Client: Which surface of the target does this binder have to cover? The target is an HMA domain-containing protein from an unclassified Spirochaetota bacterium, possibly one domain of a longer chain, and the binder is a nanobody.
Target sequence: MGHCSGCDGNCSGESCDTHSHGDCGGCEDITLTIKNFSQEAGRASLKMLSRFTAVKKSRLSGNKLLFKLASPSEITRIKSFLKDKGIQLV
Starting nanobody: QVQLVESGGGLVQPGGSLRLSCAASGFTLDDYIMGWFRQDPGKEREFVAALVAEIDETAYADSVKGRFTISRDNAKNTLYLQMNNPKPEDTAVYYCARSGGSLNDYLRGNADYWGQGTQVTVSS

Structure prediction before any mutation:
Amino acid sequence: MGHCSGCDGNCSGESCDTHSHGDCGGCEDITLTIKNFSQEAGRASLKMLSRFTAVKKSRLSGNKLLFKLASPSEITRIKSFLKDKGIQLV
Amino acid sequence: QVQLVESGGGLVQPGGSLRLSCAASGFTLDDYIMGWFRQDPGKEREFVAALVAEIDETAYADSVKGRFTISRDNAKNTLYLQMNNPKPEDTAVYYCARSGGSLNDYLRGNADYWGQGTQVTVSS
């Protein structure tokens, strides 16, 4: 499975995710690991991530959330929000 | 039963202001993406503004940034669009829309429920 680099609409490798609109040039690639993973926690996390304007191309790979982040300062707010909703992160 | 009822449309002068309301029933605004779209006759519906109240996130079309503000009043379960400094090109039917999906899909016009629309006309 390939990683998407940058936010210019290019993705290397076979499908990296369920496609989302709007790639982000200069985005950071983020990986967060869900502790005590369940499919429900994974789906809920993707749904929550999909509502942040700074989050691009989010997907679930096993117990890992993978996404591109357009604003690095947002990671703290995103982690706090996931924790508040009961998502445990490693 | 989910309902969205827009109001507050009408005639406005360029440089004036107008506030649209969308009264929601059957659900809580905080659980969904809420926003506004608009449509000129003969054109595709166009995204205007979105609010994800749960995470205090907003998004605006480039054409309205700095002029329009989306907000809500949870006590009234009502969404607002404050239209400041409207221009003739803002003339359209404005629709309130709800989605339980992703923001990117919403920005492309995919919503679960739509209101009836309210006409805004900006005189030239």

Consultant: It covers a patch formed by two helices and a nearby loop. One helix supplies Lys47, Met48, Ser50 and Arg51, the other Glu74, Arg77 and Phe81, and the loop Phe52, Thr53, Val55 and Lys56. The patch is largely basic, with greasy side chains among the charges and Glu74 as its one acid. Structures and outcomes alike are computed here, not measured, so even a plausible effect on binding is only a prediction. Residues are numbered straight along each chain, not by an antibody scheme. The starting nanobody is the first template, and the model finds no placement for it that can be trusted, so its contacts are unknown.

Client: Take a variant with three mutations in the nanobody: Ile33 to Val in CDR1, Thr58 to Ile in CDR2 and Ser102 to Thr in CDR3. How does it fare?

Consultant: It is predicted to bind worse than the template, which stays as it is. Ile33 to Val trims a greasy side chain, Thr58 to Ile swaps a hydroxyl for hydrocarbon, and Ser102 to Thr adds a methyl group. Neither version has a reliable placement, so no contact explains the drop, and the three effects can't be separated.

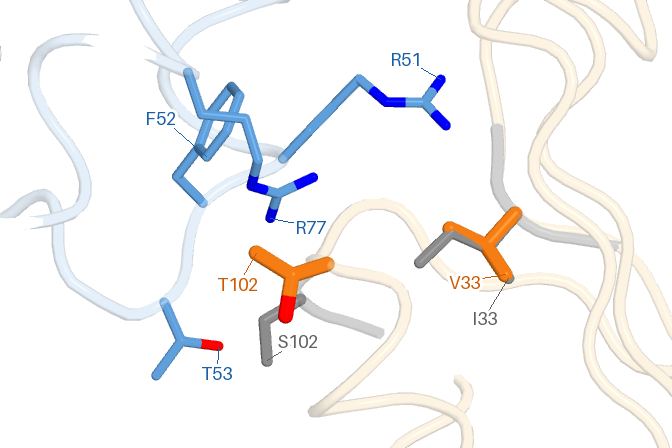
Ile33 to Val and Ser102 to Thr near target residues Arg51, Phe52, Thr53 and Arg77, with the old side chains gray, the new ones orange and the target blue. The close-ups each come from a single predicted structure, whose polar contacts are dashed; only those that persist from model to model count as bonds in the text.

Client: What about Glu54 to Thr in CDR2, with Ser102 to Val and Arg108 to Asp in CDR3?

Consultant: This variant is also expected to reduce affinity, and the template is unchanged. Glu54 is acidic and the target patch is mostly basic, so losing that charge may be part of the cost. That is only an inference: the placement is uncertain before and after, and the other two mutations could matter as much.

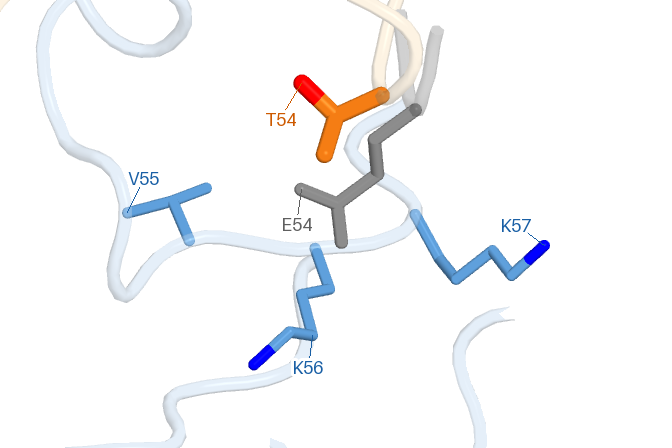
Glu54 to Thr, drawn with target residues Val55, Lys56 and Lys57.

Client: Suppose Glu54 becomes Lys instead, next to Ile55 to Leu, and Leu103 in CDR3 becomes Glu?

Consultant: The combination is predicted to be damaging, so the template holds. Lys54 reverses the charge at that position, which would probably suit a basic surface poorly. Leu55 keeps the greasy character but moves the branch point, while Glu103 replaces a greasy side chain with an acid. With no dependable contacts to compare, the blame can't be divided.

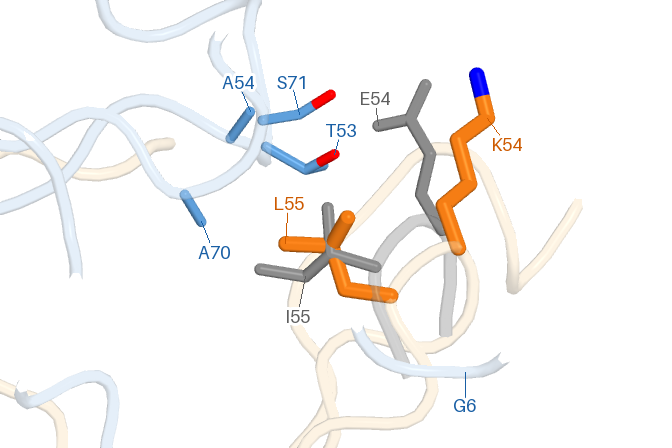
Glu54 to Lys and Ile55 to Leu, drawn with target residues including Thr53, Ala54 and Ala70.

Client: And an aromatic in CDR2, Ile55 to Phe, together with Asn104 to Gly in CDR3?

Consultant: Worse again, according to the prediction, and the template stays. Phe55 is much bulkier than Ile and may not fit the space available. Gly104, though, removes a whole polar side chain, so either mutation could be responsible. The model still offers no firm contacts to decide between them.

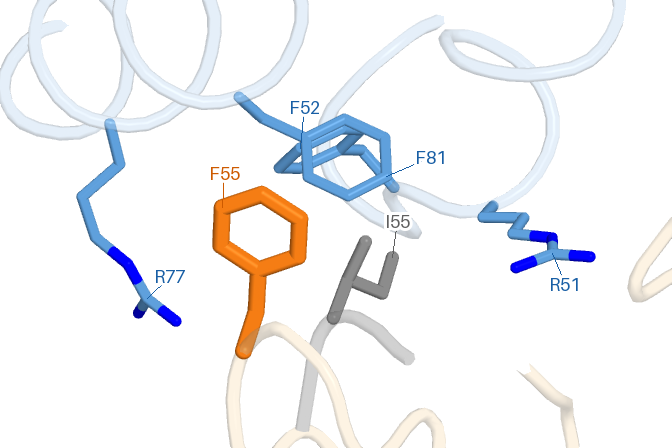
Ile55 to Phe, drawn with target residues Arg51, Phe52, Arg77 and Phe81.

Client: Now a single mutation, Ile55 to Val?

Consultant: It is predicted to be tolerated, with binding about the same, and the template keeps Ile55. Val is slightly smaller but still greasy and branched next to the backbone, which probably explains why so little changes. The contacts themselves remain unresolved.

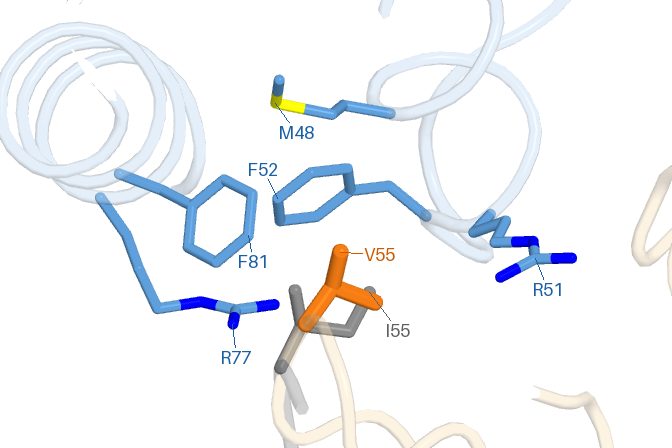
Ile55 to Val, drawn with target residues Met48, Arg51, Phe52, Arg77 and Phe81.

Client: What happens with Tyr32 to Gln in CDR1 and Val52 to Leu in CDR2?

Consultant: Affinity is expected to fall, and neither mutation is carried forward. Gln32 gives up an aromatic ring for a polar chain, and Leu52 is larger than Val and branches further out. Either change could hurt, and without a trustworthy placement the contacts can't say which does.

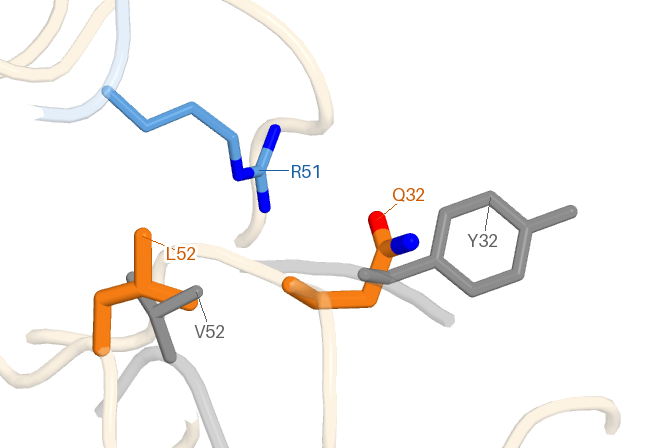
Tyr32 to Gln and Val52 to Leu, drawn with target residue Arg51.

Client: Try Ile55 to Val again, this time with Asn104 to Ser.

Consultant: The pair is predicted to make no real difference, so the template is kept. Ser104 is shorter than Asn but still polar, which may be why the exchange passes quietly. No contact is settled for either residue.

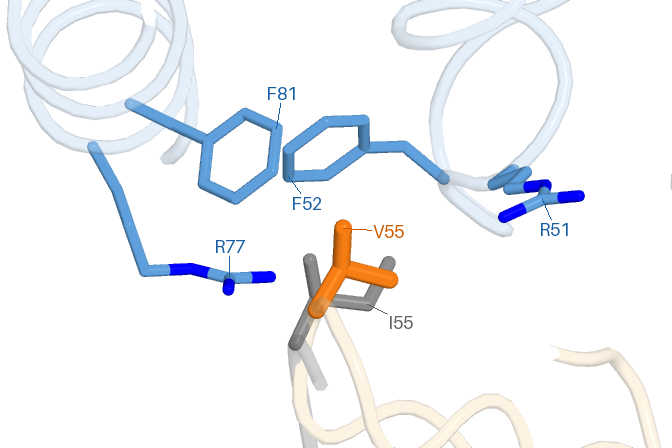
Ile55 to Val, drawn with target residues Arg51, Phe52, Arg77 and Phe81, the old binder laid onto the new pose.

Client: How about Ile55 to Met, with Ser99 to Thr at the start of CDR3?

Consultant: That variant is predicted to bind worse, and the template remains. Met is greasy like Ile, but it is unbranched and more flexible, so it may hold its shape less well. Thr99 adds a methyl group of its own, and nothing in the uncertain model separates the two.

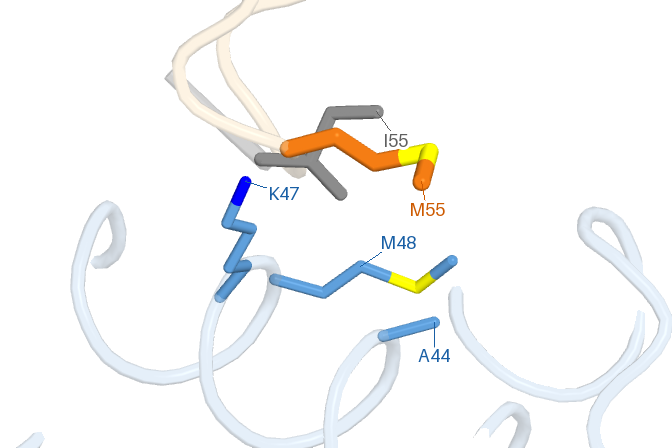
Ile55 to Met, drawn with target residues Ala44, Lys47 and Met48.

Client: Next, one mutation in each loop: Ile33 to Thr, Val52 to Trp and Gly100 to Gln.

Consultant: Together they are predicted to be damaging, and the template doesn't move. Thr33 makes a greasy position more polar, Trp52 is far larger than Val, and Gln100 puts a long side chain where Gly has none. Crowding is a reasonable suspicion, but no contact is clear enough to confirm it.

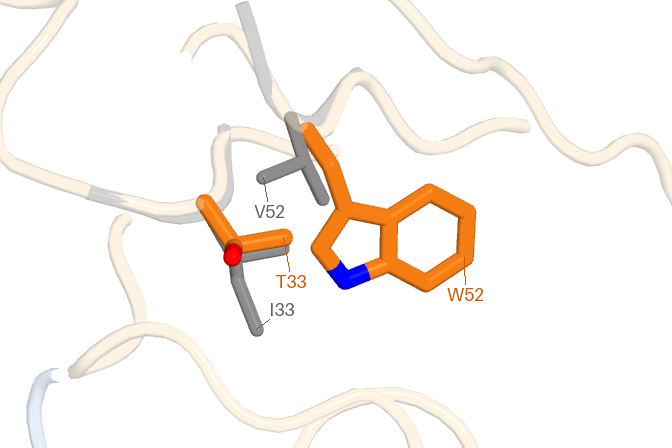
Ile33 to Thr and Val52 to Trp, with no target residue close enough to be drawn.

Client: Then Val52 to Ile, Gly100 to Asn and Ser102 to Gly?

Consultant: This variant is predicted to bind better, and all three mutations enter the template. It also brings the first placement the model is sure of. Ile52 rests against target Arg51. Asn100 hydrogen-bonds to Lys47, and its backbone makes another hydrogen bond to Arg51. Gly102 only grazes Ser50. Asn's polar side chain plausibly suits this basic corner, but the gain belongs to the trio until something separates them.

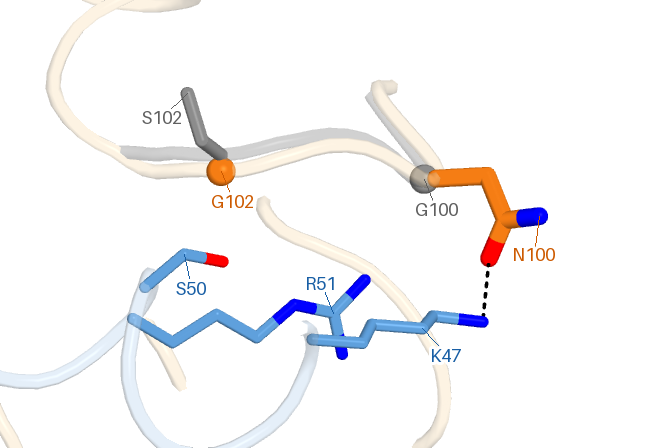
Gly100 to Asn and Ser102 to Gly, drawn with target residues Lys47, Ser50 and Arg51.

Client: Can we separate them by turning Asn100 back to Gly and leaving the rest of the new template alone?

Consultant: The reversal is predicted to bind worse, so Asn100 stays. Gly has no side chain to replace the hydrogen bond to Lys47, and the placement becomes unreliable again. Because this is the only change, it isolates Asn100 as a predicted contributor. The shares of Ile52 and Gly102 remain unknown.

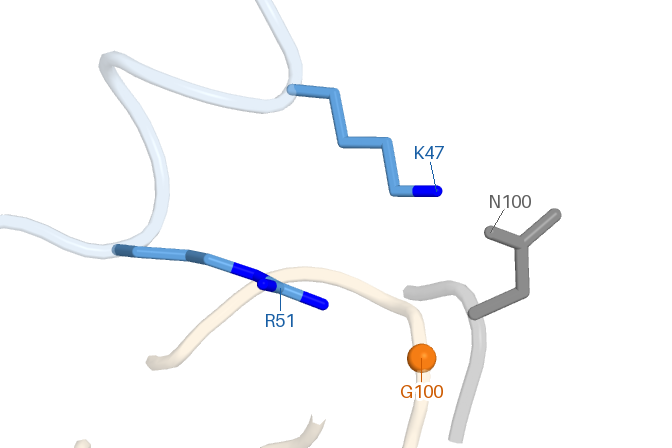
Asn100 to Gly, drawn with target residues Lys47 and Arg51.

Client: What does Ile55 to Val do on this template?

Consultant: Here it is predicted to be advantageous, and Val55 joins the template. Both side chains lie against target Arg51, Phe52 and Phe81, and both residues hydrogen-bond to Arg77 through the backbone. The listed contacts are identical, so they don't explain the gain.

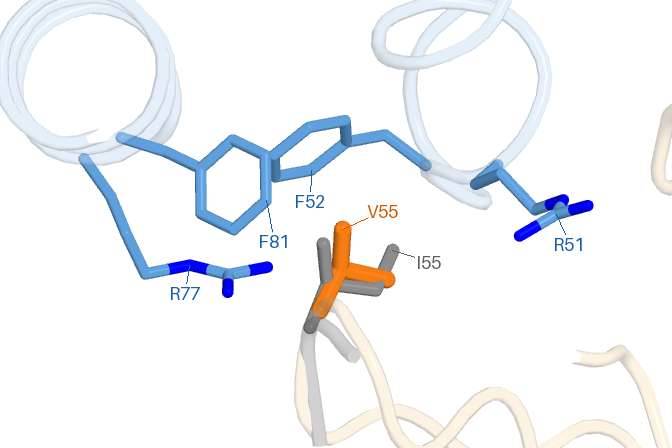
Ile55 to Val, drawn with target residues Arg51, Phe52, Arg77 and Phe81.

Client: Consider larger or charged replacements: Val55 to Tyr, Ser99 to Glu and Gly102 to His.

Consultant: The result is predicted to be far worse, and the template is untouched. Val55 has the contacts just described, while Ser99 and Gly102 lie only at the margins of Arg51 and Ser50. None of these contacts can be relied on in the variant. Added bulk is a likely problem, since all three side chains grow, but the mutations can't be judged singly.

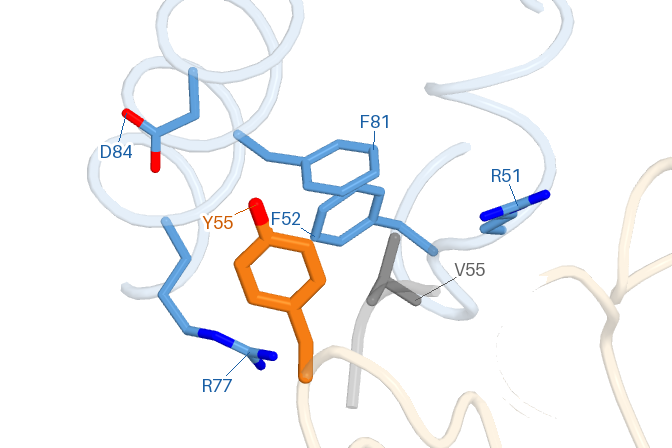
Val55 to Tyr, drawn with target residues Arg51, Phe52, Arg77, Phe81 and Asp84.

Client: And two neighbours in CDR3, Leu103 to Tyr and Asn104 to Gln?

Consultant: The pair is expected to enhance affinity by a large margin, and both mutations are carried forward. Residue 103 keeps its backbone-to-backbone hydrogen bond with Ser50 and its packing against Thr53, now through Tyr. Asn104 has no steady contact, whereas Gln104 hydrogen-bonds to the backbone of Thr53 and lies along Lys56. Asn100 also gains a hydrogen bond to Arg51. Gln's extra length probably helps it reach the target, though the two mutations are never tested apart.

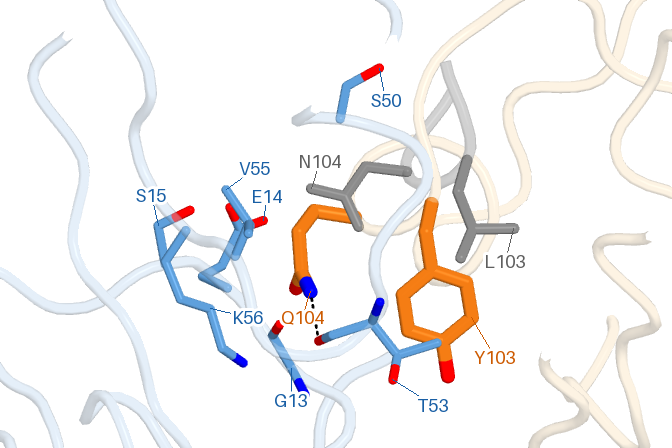
Leu103 to Tyr and Asn104 to Gln, drawn with target residues including Ser50, Thr53, Val55 and Lys56.

Client: Does Leu29 to Phe in CDR1 change anything?

Consultant: Hardly: it is predicted to be tolerated, with binding about the same, and the template keeps Leu29. Neither Leu nor Phe makes a steady contact with the target, which fits the small effect. The model does lose the hydrogen bond between Asn100 and Arg51, without a clear penalty.

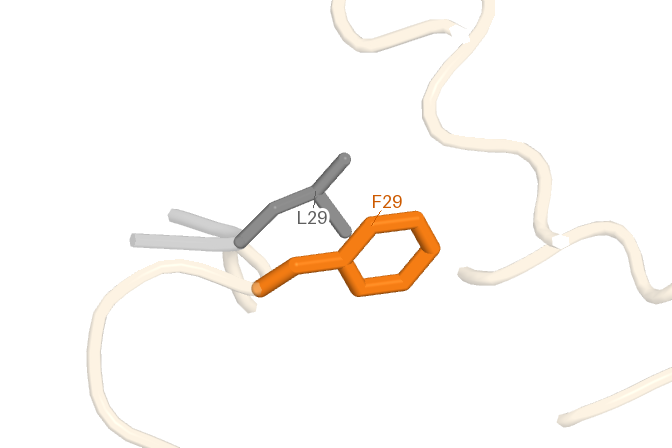
Leu29 to Phe, with no target residue close enough to be drawn.

Client: Finally for CDR2, what of Ile52 to Leu and Val55 to Thr, combined with Leu107 to Tyr in CDR3?

Consultant: This one is predicted to bind far worse, and the template stands. Ile52 loses its dependable packing on Arg51, and Val55 loses its contacts with Arg51, Phe52, Phe81 and Arg77. Thr55 is close to Val in size but more polar, which may suit the greasy part of the patch less well. Leu107 has no steady contact to lose, and the three effects remain entangled.

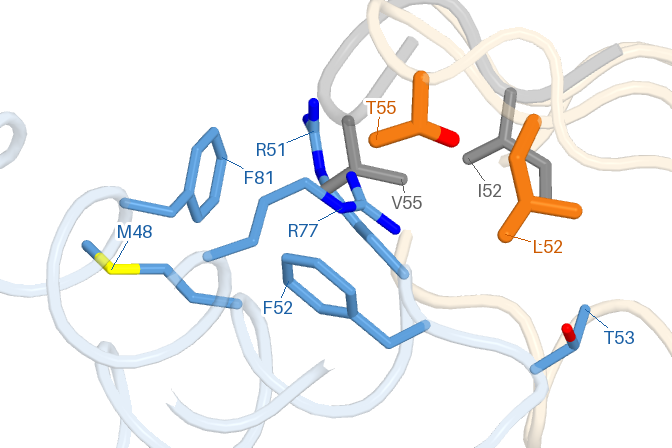
Ile52 to Leu and Val55 to Thr, drawn with target residues including Arg51, Phe52, Arg77 and Phe81.

Client: Which design comes out on top?

Consultant: The standing template does, with Ile52, Val55, Asn100, Gly102, Tyr103 and Gln104. It is predicted to bind far better than the starting nanobody, and the model is now confident of its interface.
Final nanobody: QVQLVESGGGLVQPGGSLRLSCAASGFTLDDYIMGWFRQDPGKEREFVAALIAEVDETAYADSVKGRFTISRDNAKNTLYLQMNNPKPEDTAVYYCARSNGGYQDYLRGNADYWGQGTQVTVSS

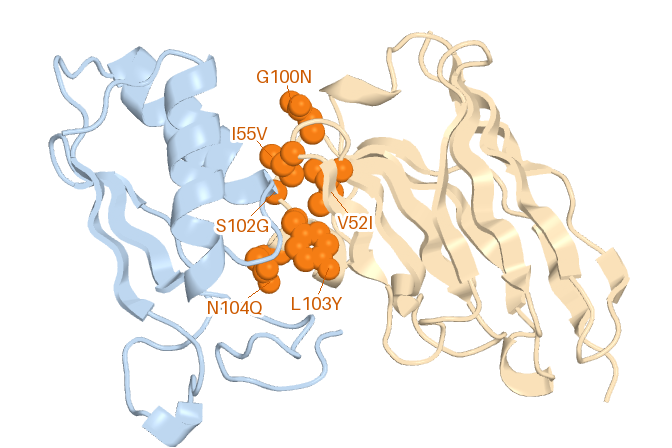
The whole final complex, with the target pale blue, the nanobody pale orange and the side chains that differ from the start as orange spheres.

Client: So what does this target want from a binder?

Consultant: The predictions favor acids and polar groups for its basic residues, and compact greasy side chains beside them. In CDR2, Glu54 forms a salt bridge with Arg51, and Glu57 forms one with Arg77 while also bonding to Thr53, despite sitting near the like-charged Glu74. Both variants that replace Glu54 are predicted to be worse, though always in company.

Position 55 favors a small, greasy, branched side chain. Val is tolerated at first and advantageous later, while Leu, Phe, Met, Tyr and Thr all appear in losing combinations. Position 52 seems to favor Ile over Leu or Trp, again without an isolated test. In CDR1, Ile33 also rests on Arg51, and Asp31 reaches it through its backbone.

In CDR3, Asn100 has the clearest support, because reverting it alone is predicted to cost affinity. Tyr103 and Gln104 look valuable as a pair, with contacts to Ser50, Thr53 and Lys56. Gly102 appears in a winning set, while Thr, Val and His there appear only in losing ones, so keeping that spot small is sensible but unproven.

What to avoid, then, is a positive charge at 54, bulk or added polarity at 55, and the loss of Asn100's side chain.